A Nanobody on a FeoA-Like Domain: Reading the Interface One Mutation at a Time

The target is the ferrous iron transporter FeoA-like domain-containing protein from unclassified Sulfurovum, possibly one domain of a longer chain. The binder is a nanobody, a single antibody domain that reaches its target mainly through three loops, CDR1 to CDR3. Residues are numbered sequentially along each chain.

Target sequence: MLLNELDENTKAVITSINAGRELKSRLYSFGLTKGKEFKVKRYSLNKNVVEIEVDRSLVGLRRGESEKIEVEIIS

Starting nanobody: EVQLVESGGGLVQPGGSLRLSCAASGYTFSINVMGWYRQAPGKGREFVAAINRGGSTYYADSVKGRFTISRDNSKNTVYLQMNSLRAEDTAVYYCAALDSIISGNDYWGQGTQVTVSS

Computed backbone of the complex, before any changes:
């Protein structure tokens, strides 16, 4: 399932990143790699941005990024 | 306004080491990640290593175990210790300061050349 399909407070793991080289590199610099666990914290009012917690840091993703990240729910 | 100045590049033999430095001035609390990217001739810029505000570090698979990123907050400086250098590490290395994935507030240094050759 895609990262942008998760409900708030869901814990999940990244299984695949289906992005071009430039976007992958940017995601990697914020720690978003295959096998990384994270928790969905909140969505923006229009749901165009999801905020997730990775390694005790908050990272915001637009729909263009979050729809390219495949995940599995942990809890 | 953030300004980044890299130093420490040079020519080194395979198996050698270099330490890159990136001095930041005008740093703001909005910067969440500092790190290193590189660009070899005829190739796109690629991620090398990053350190976030909380001290967590991230590395490209191609450099894991050989490169170490660190930060000295008292000097506003980020370092890249590069060990066991290979010819394929030859590139211009750029320091970057990134606000967020979705923000346009990225800051880049001028680049420093690293050449690994016999």
């Amino acid at each position: 399932m895609l990262l942008n399909e998760l409900d708030e407070n869901t814990k999940a793991v990244i299984t695949s990143i289906n992005a071009g080289r430039e976007l992958k590199s940017r995601l990697y610099s914020f720690g978003l790699t295959k096998g990384k666990e994270f928790k969905v914290k909140r969505y923006s009012l229009n749901k165009n941005v999801v905020e997730i917690e990775v390694d005790r840091s908050l990272v915001g993703l637009r729909r263009g990024e979050s729809e390219k990240i495949e995940v599995e729910i942990i809890s | 306004e953030v300004q980044l100045v890299e130093s420490g590049g040079g020519l080194v033999q395979p198996g050698g080491s270099l330490r890159l430095s990136c001095a930041a001035s005008g740093y703001t609390f909005s910067i969440n990640v500092m790190g290193w990217y590189r660009q070899a001739p005829g190739k796109g810029r690629e991620f090398v290593a990053a350190i976030n505000r909380g001290g967590s570090t991230y590395y490209a698979d191609s450099v894991k175990g050989r490169f170490t990123i660190s930060r000295d907050n008292s000097k506003n400086t980020v370092y890249l210790q590069m060990n066991s250098l290979r010819a394929e590490d030859t590139a211009v290395y750029y320091c970057a300061a990134l606000d967020s994935i979705i923000s346009g507030n990225d800051y880049w240094g001028q680049g420093t050349q690293v050449t690994v050759s016999s």

Nothing here was measured at the bench: poses and effects alike come from a structure prediction model.

How does the starting design sit? In the model it covers a target helix running from Arg21 to Phe30 and the neighboring strands around Val49 and Ser57 to Arg62. Val33 in CDR1 and Ala50 in CDR2 rest on the helix, as does the framework residue Phe47, while Tyr37, also framework, hydrogen-bonds to target Ser29. In CDR2, Asn52 hydrogen-bonds to target Ser57, and Tyr58 reaches Phe30, Gly31 and Asp55. CDR3 does the rest: Leu98 touches Phe30, Ile101 and Ile102 cover greasy ground between helix and strands, and Asp106 forms a salt bridge with target Arg26. Each mutant below is compared with the parent sequence, the best design so far.

1. Binder Tyr58, in CDR2, lies against target Phe30, Gly31 and Asp55 and hydrogen-bonds to Asp55. What happens if the side chain is removed altogether, as in Tyr58Gly?
Prediction: binding is strongly reduced, and the parent sequence stands. The model offers no pose for this mutant that can be trusted, so there are no new contacts to read. A likely reason is that glycine has no side chain to replace either the aromatic contact or the hydrogen bond.

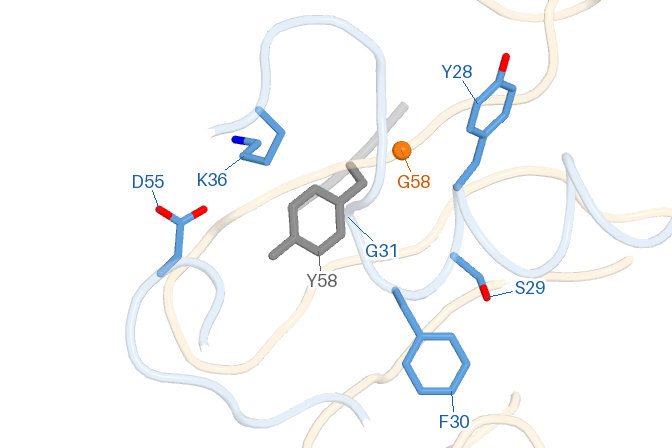
Tyr58Gly in close-up, with the old side chain gray, the new residue orange and target residues including Phe30, Gly31 and Asp55 blue. Each close-up shows one of several predicted models, with close polar atoms joined by dashes; the discussion ignores those that don't recur across predictions.

2. Val33, in CDR1, presses on target Ser29 and Phe30. Can a small polar residue do the same job, as in Val33Ser?
Prediction: the mutant is less likely to bind, by the model, and is not kept. Its placement is too uncertain for contacts to be assigned. Serine is smaller and more polar than valine, so it probably makes a poorer neighbor for the phenylalanine.

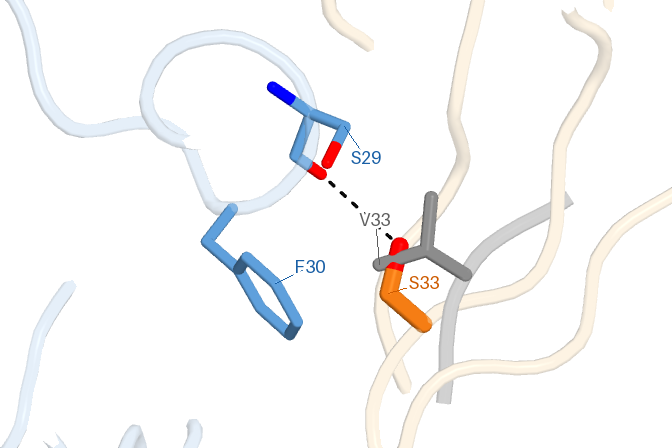
Val33Ser in close-up, beside target Ser29 and Phe30.

3. Asp99, in CDR3, only grazes target Phe30. Is there room to gain with a large aromatic residue, Asp99Trp?
Prediction: the mutation is harmful, and the parent sequence is unchanged. Once again the model does not settle on a dependable pose. Tryptophan is far bulkier than aspartate, and the loop may not accommodate it, though no contacts are available to test that idea.

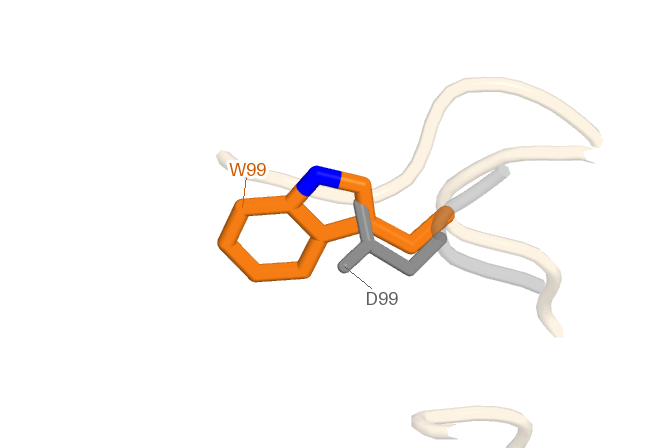
Asp99Trp in close-up, with no target residue near enough to be drawn.

4. Leu98 touches target Phe30, while Ile101 covers Leu27, Phe30, Val59, Leu61 and Glu65 and hydrogen-bonds through its backbone to Arg26. What if both CDR3 residues turn acidic, in Leu98Glu + Ile101Glu?
Prediction: computed binding goes down by a large margin, and neither mutation is carried forward. No reliable pose emerges. Putting negative charge where greasy side chains met a largely greasy surface is the probable problem, but the pair was tried together, so the blame cannot be divided.

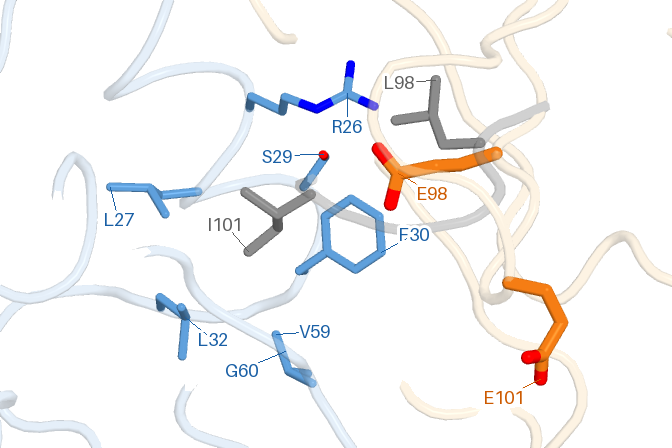
Leu98Glu + Ile101Glu laid onto the earlier design's pose, near target Arg26, Leu27, Phe30 and Val59.

5. Ile102, in CDR3, rests on target Val49, Leu61 and Arg62. Does losing a single methylene group matter, in Ile102Val?
Prediction: binding is improved, and Val102 joins the parent sequence. Val102 now meets Leu27, Phe30, Leu61 and Glu65, much of the surface Ile101 covered at the start, and its backbone hydrogen-bonds to Arg26 and to the backbone of Gly60. Ile101 now touches Gly60 and Arg62, and the Asn32 side chain gains a hydrogen bond to the backbone of Leu58. The slimmer valine may simply fit this spot more easily.

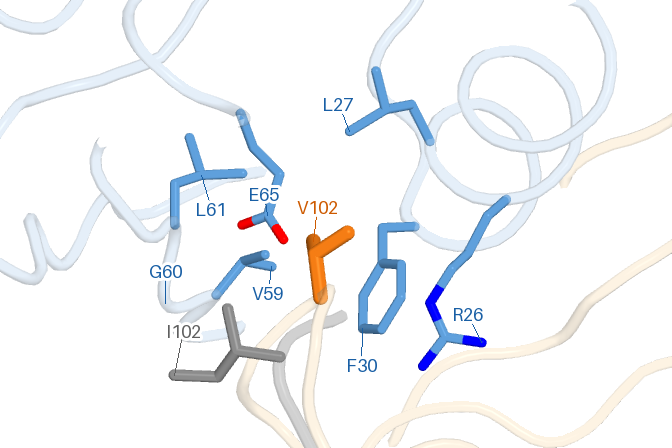
Ile102Val in close-up, among target Arg26, Leu27, Phe30, Gly60, Leu61 and Glu65.

6. Leu98 still sits on target Phe30. What does an aromatic ring do in its place, in Leu98Phe?
Prediction: the mutant is more likely to bind, by the model, and becomes the new parent sequence. Phe98 keeps Phe30 and adds contact with Arg26, which Asp106 now also touches more closely. A flat aromatic ring can suit both another ring and a positively charged side chain, which is a plausible source of the gain.

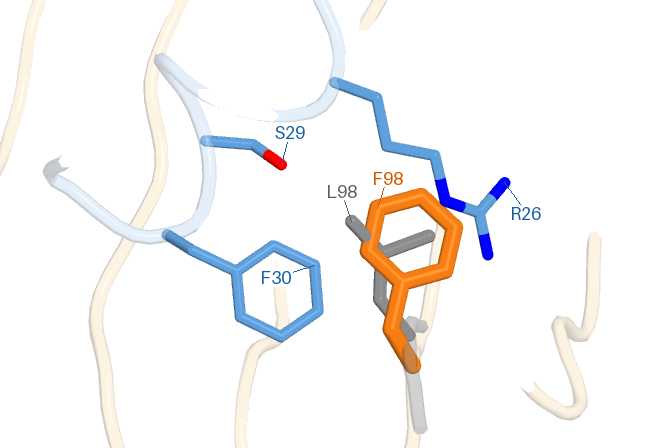
Leu98Phe in close-up, with target Arg26, Ser29 and Phe30.

7. Back to Tyr58, with its contacts to target Phe30, Gly31 and Asp55 and its hydrogen bond to Asp55. Would a smaller side chain that can still hydrogen-bond be enough, in Tyr58Asn?
Prediction: binding is greatly reduced, and Tyr58 stays. The asparagine side chain hydrogen-bonds to the backbone of Tyr28 instead. Ser56 picks up a hydrogen bond to Asp55, but Asn52 loses its own to Ser57. Hydrogen bonding alone does not seem to make up for the lost aromatic surface.

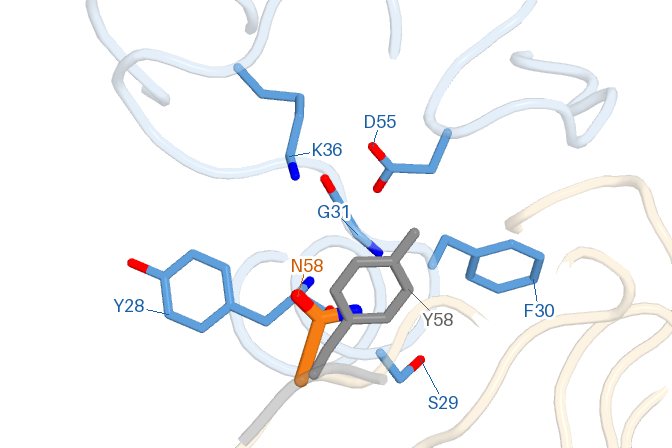
Tyr58Asn in close-up, with target Tyr28, Phe30, Gly31 and Asp55.

8. Asp106, late in CDR3, touches target Arg26 and forms a salt bridge with it. What if the charge stays and the side chain grows longer, in Asp106Glu?
Prediction: the mutation is helpful, and Glu106 enters the parent sequence. The salt bridge with Arg26 remains. Elsewhere, though, Asn52 loses its hydrogen bond to Ser57 and Ser56 draws away from Asp55. The contact list therefore does not explain the gain; the extra reach of glutamate is only a possibility.

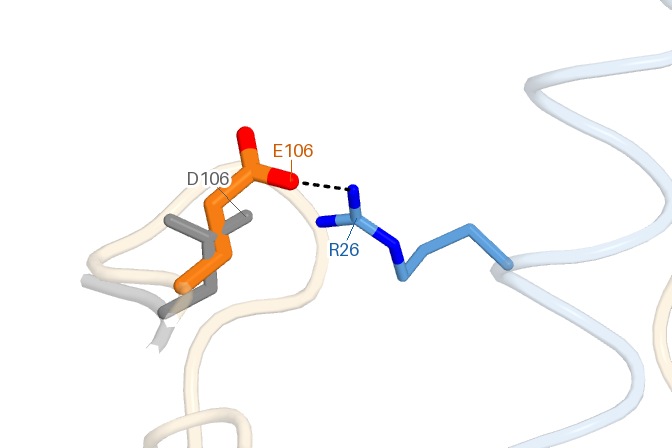
Asp106Glu in close-up, facing target Arg26.

9. Ser56, in CDR2, lies at the edge of the interface and just reaches target Asp55. Can a larger, greasy side chain use that edge better, in Ser56Leu?
Prediction: the mutant is less likely to bind, by the model, and serine is retained. Leu56 does make fuller contact with Asp55. More contact is not better contact, however: a greasy side chain offers a charged one nothing to pair with, which may be why the exchange does not pay.

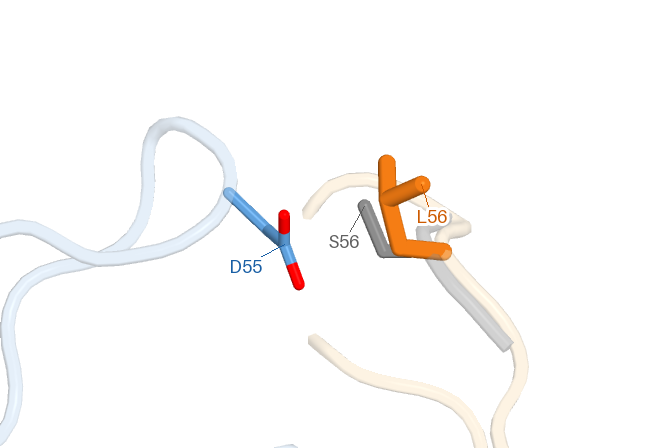
Ser56Leu in close-up, next to target Asp55.

10. The parent sequence now carries Phe98, Val102 and Glu106, while Tyr58 keeps its contacts with Phe30, Gly31 and Asp55. Does the improved CDR3 make Tyr58Gly tolerable?
Prediction: it does not; computed binding drops steeply, and the mutation is rejected. As before, the mutant has no pose worth interpreting. The changes in CDR3 evidently do not stand in for the missing tyrosine side chain.

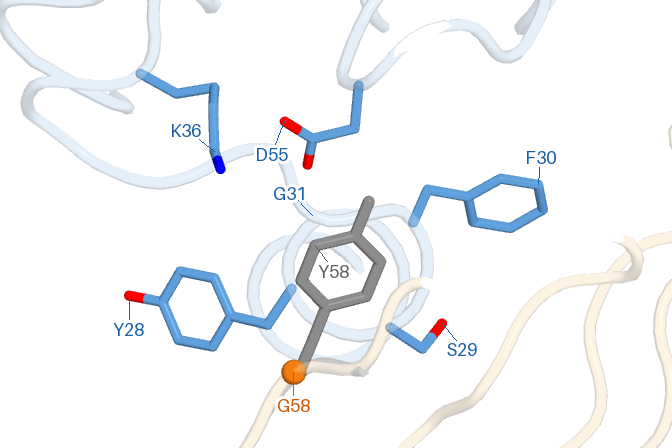
Tyr58Gly laid onto the earlier design's pose, near target Phe30, Gly31 and Asp55.

11. Phe98 touches target Arg26 and Phe30. Is the ring still needed in this newer parent sequence, or will Phe98Leu serve?
Prediction: the mutation is very harmful, and Phe98 remains. Leu98 still meets Phe30 but no longer Arg26. That fits the earlier gain at this position, and suggests that an aliphatic side chain cannot cover both neighbors as the ring does.

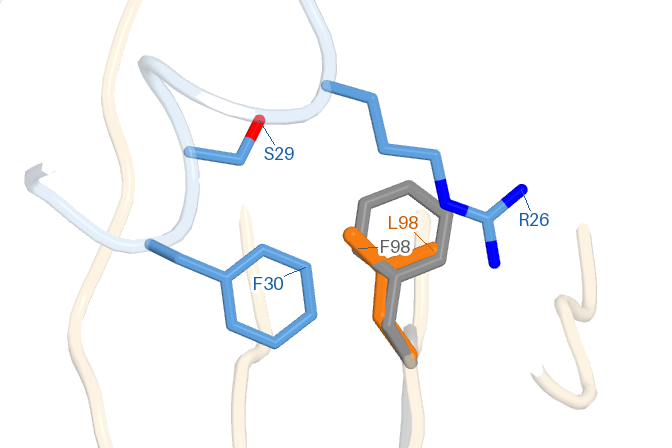
Phe98Leu in close-up, with target Arg26, Ser29 and Phe30.

12. Tyr58 sits close to an acidic target residue, Asp55, as well as touching Phe30 and Gly31. Could a positive charge exploit that, in Tyr58Arg?
Prediction: binding is reduced by a wide margin, and the parent sequence holds. Arg58 does form a salt bridge with Asp55, but it also lies near Lys36, which carries the same charge, and it loses Phe30. The whole pose shifts, costing Tyr37 its hydrogen bonds to Ser29 and the backbone of Ser25, and Phe47 its contact with Ser25. One new salt bridge probably cannot offset the repulsion and the lost ring.

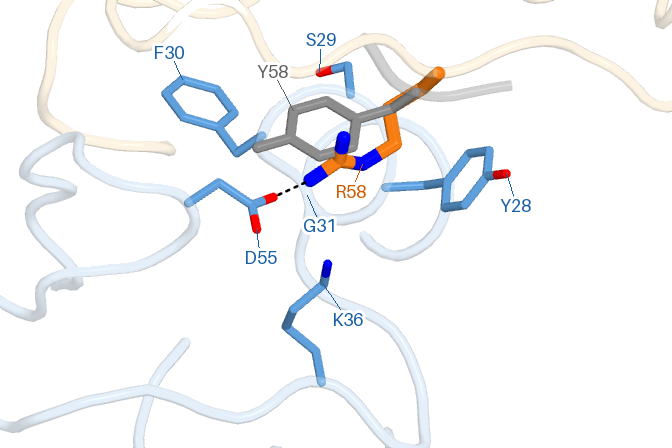
Tyr58Arg in close-up, between target Asp55 and Lys36, with Tyr28, Phe30 and Gly31 nearby.

13. Phe98 covers target Arg26 and Phe30. What if the ring stays and gains only a hydroxyl group, in Phe98Tyr?
Prediction: the mutant is much less likely to bind, by the model, and is set aside. Tyr98 touches the same two residues, and Glu106 even adds contact with Arg26, so the contacts do not account for the loss. The added polar group may be unwelcome here.

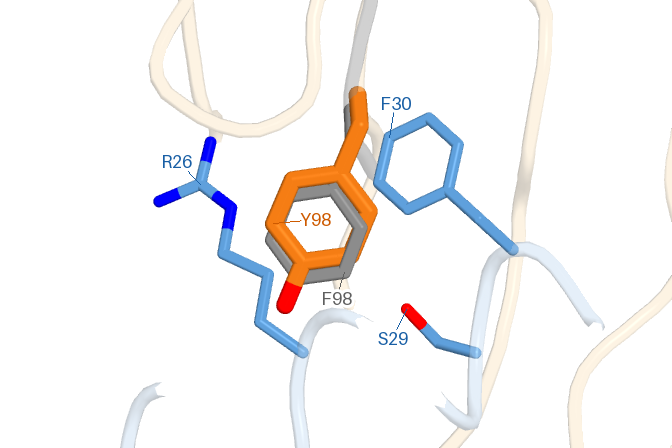
Phe98Tyr in close-up, with target Arg26, Ser29 and Phe30.

14. Ser100 pairs with target Gly60, backbone to backbone, and Ile101 touches Gly60 and Arg62. What happens when both CDR3 residues grow, in Ser100Arg + Ile101Tyr?
Prediction: computed binding goes up, and both mutations enter the parent sequence. Arg100 keeps the backbone pairing and adds a salt bridge with Glu51; Tyr101 meets Val49 and Gly60. Asn52 regains its hydrogen bond to Ser57 and Ser56 its contact with Asp55, while Ser103 loses a hydrogen bond to Arg62. The new pairing of opposite charges is an attractive explanation, but this mutant cannot separate the two mutations.

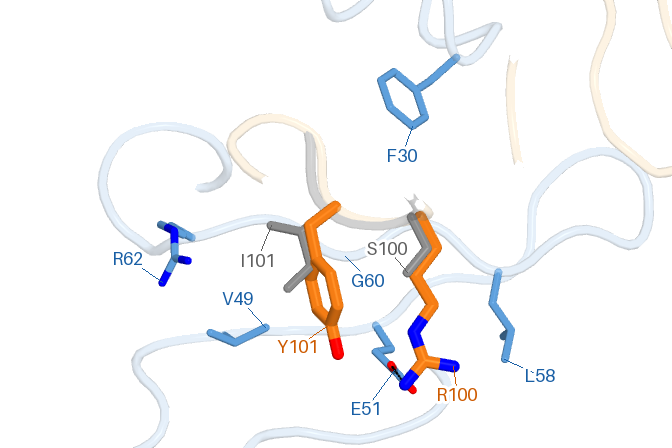
Ser100Arg + Ile101Tyr in close-up, with target Val49, Glu51, Gly60 and Arg62.

15. With Arg100 in place, Tyr101 touches target Val49 and Gly60. Does the tyrosine matter, or will a small residue do, in Tyr101Thr?
Prediction: the mutation is harmful, and Tyr101 is kept. Thr101 only brushes Phe30, Gly60 and Arg62, even as Arg100 gains contact with Leu58 and Ser103 a hydrogen bond to Arg62. Threonine is probably too small to cover what tyrosine covers. Tyr101 therefore seems to contribute alongside Arg100.

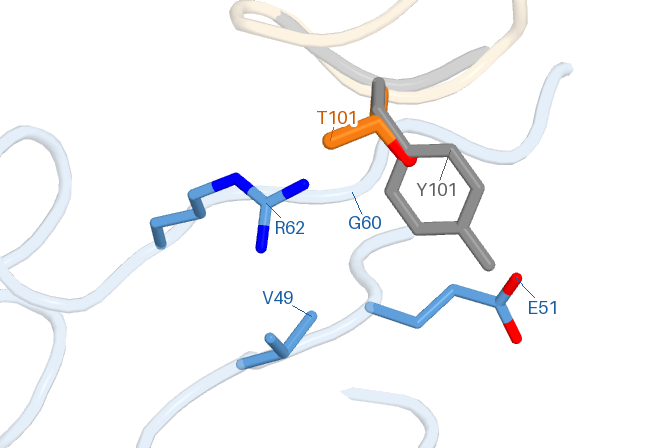
Tyr101Thr in close-up, with target Val49, Glu51, Gly60 and Arg62.

16. Val102 lies among target Arg26, Leu27, Phe30, Leu61 and Glu65, with backbone hydrogen bonds to Arg26 and Gly60. Does its size still matter now, in Val102Ile?
Prediction: binding is essentially unchanged, and the parent sequence keeps valine. Ile102 holds both backbone hydrogen bonds and adds Val59 while giving up its packing against Arg26. Ser103 gains contact with Arg62, and Phe98 loses Ser29. The two side chains are similar enough that these small trades may cancel out.

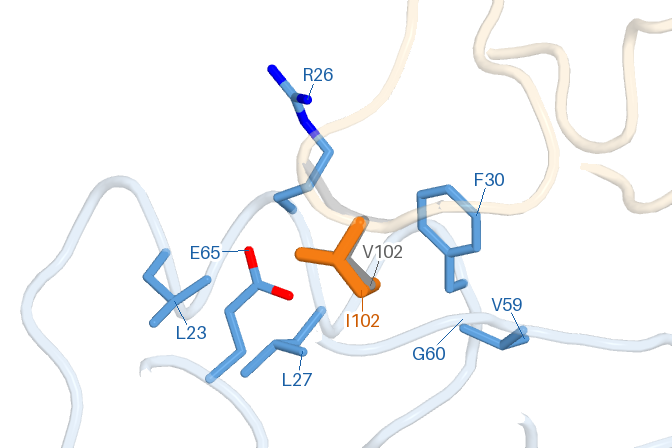
Val102Ile in close-up, among target Arg26, Leu27, Phe30, Val59, Gly60 and Glu65.

17. Phe98 now touches target Arg26, Ser29 and Phe30. How much rests on its side chain, when Phe98Ala cuts it down to a methyl group?
Prediction: a great deal; binding is sharply reduced, and Phe98 stays. Ala98 reaches only Phe30. Val33 loses Ser29, Tyr37 its hydrogen bond to the backbone of Ser25, and Val102 its contact with Arg26. New contacts from Arg100, Ser103 and Glu106 do not compensate, most simply because alanine is too small to fill the space.

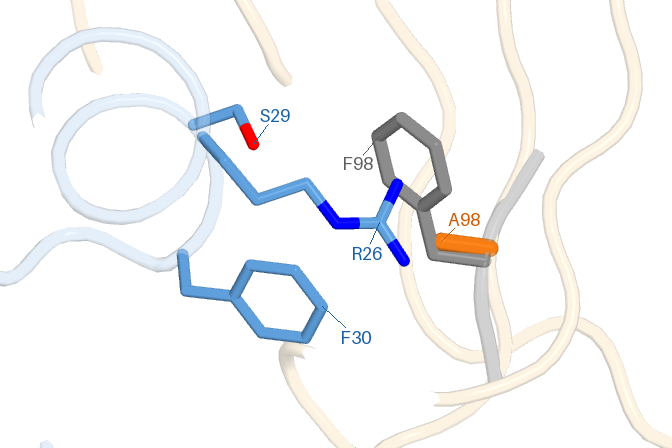
Phe98Ala in close-up, with target Arg26, Ser29 and Phe30.

18. Asn32, in CDR1, just grazes target Leu58. Does it matter which small polar residue sits there, in Asn32Thr?
Prediction: the mutation is harmless, with no real change in computed binding, and the parent sequence is left as it is. Thr32 grazes Leu58 just as lightly. A side chain with so little contact has little to lose.

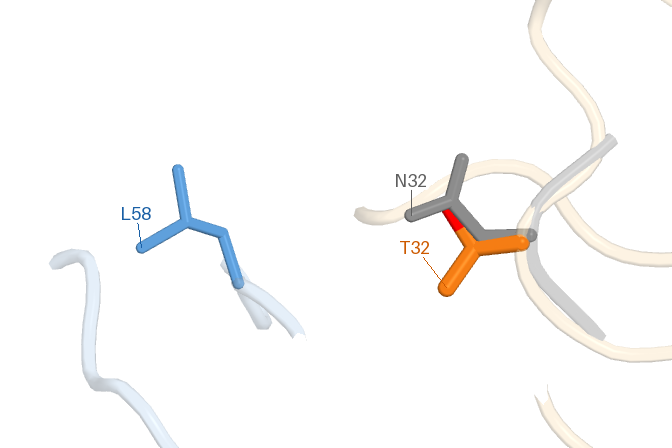
Asn32Thr in close-up, beside target Leu58.

The best design overall is thus the parent sequence formed by the Arg100 and Tyr101 mutant. It differs from the start by Leu98Phe, Ser100Arg, Ile101Tyr, Ile102Val and Asp106Glu, and its predicted binding is far better than that of the start.

Final nanobody: EVQLVESGGGLVQPGGSLRLSCAASGYTFSINVMGWYRQAPGKGREFVAAINRGGSTYYADSVKGRFTISRDNSKNTVYLQMNSLRAEDTAVYYCAAFDRYVSGNEYWGQGTQVTVSS

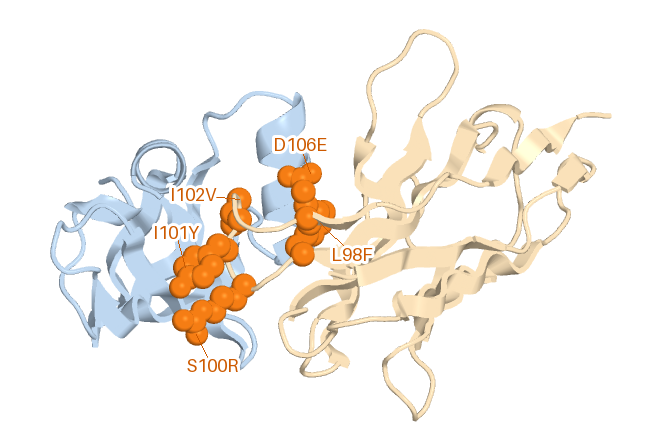
The whole modelled complex, target pale blue and nanobody pale orange, with the side chains that differ from the start shown as orange spheres.

What does this target want from a binder? The predictions favor an aromatic anchor at each of two places. Position 58 calls for tyrosine, beside Phe30, Gly31 and Asp55; glycine, asparagine and arginine all fare much worse. Position 98 calls for phenylalanine, against Arg26 and Phe30; leucine, alanine and even tyrosine fall well short.

Around these anchors, charge should answer charge. An acidic residue at 106 faces Arg26, with glutamate favored over aspartate. Arginine at 100 can pair with Glu51, although its own share of the gain is unproven because it arrived with Tyr101. At 101, tyrosine is favored over threonine once Arg100 is present.

Position 102 wants a compact aliphatic side chain: valine helps early on, yet isoleucine does equally well in the later design. Valine is favored over serine at 33, and serine over leucine at 56, while position 32 accepts asparagine or threonine.

The predictions advise against removing the ring at 58, placing a positive charge there near Lys36, putting tryptophan at 99, or making 98 and 101 acidic together. The broader lesson is that a new contact, or even a new salt bridge, is worth little if it costs an anchor.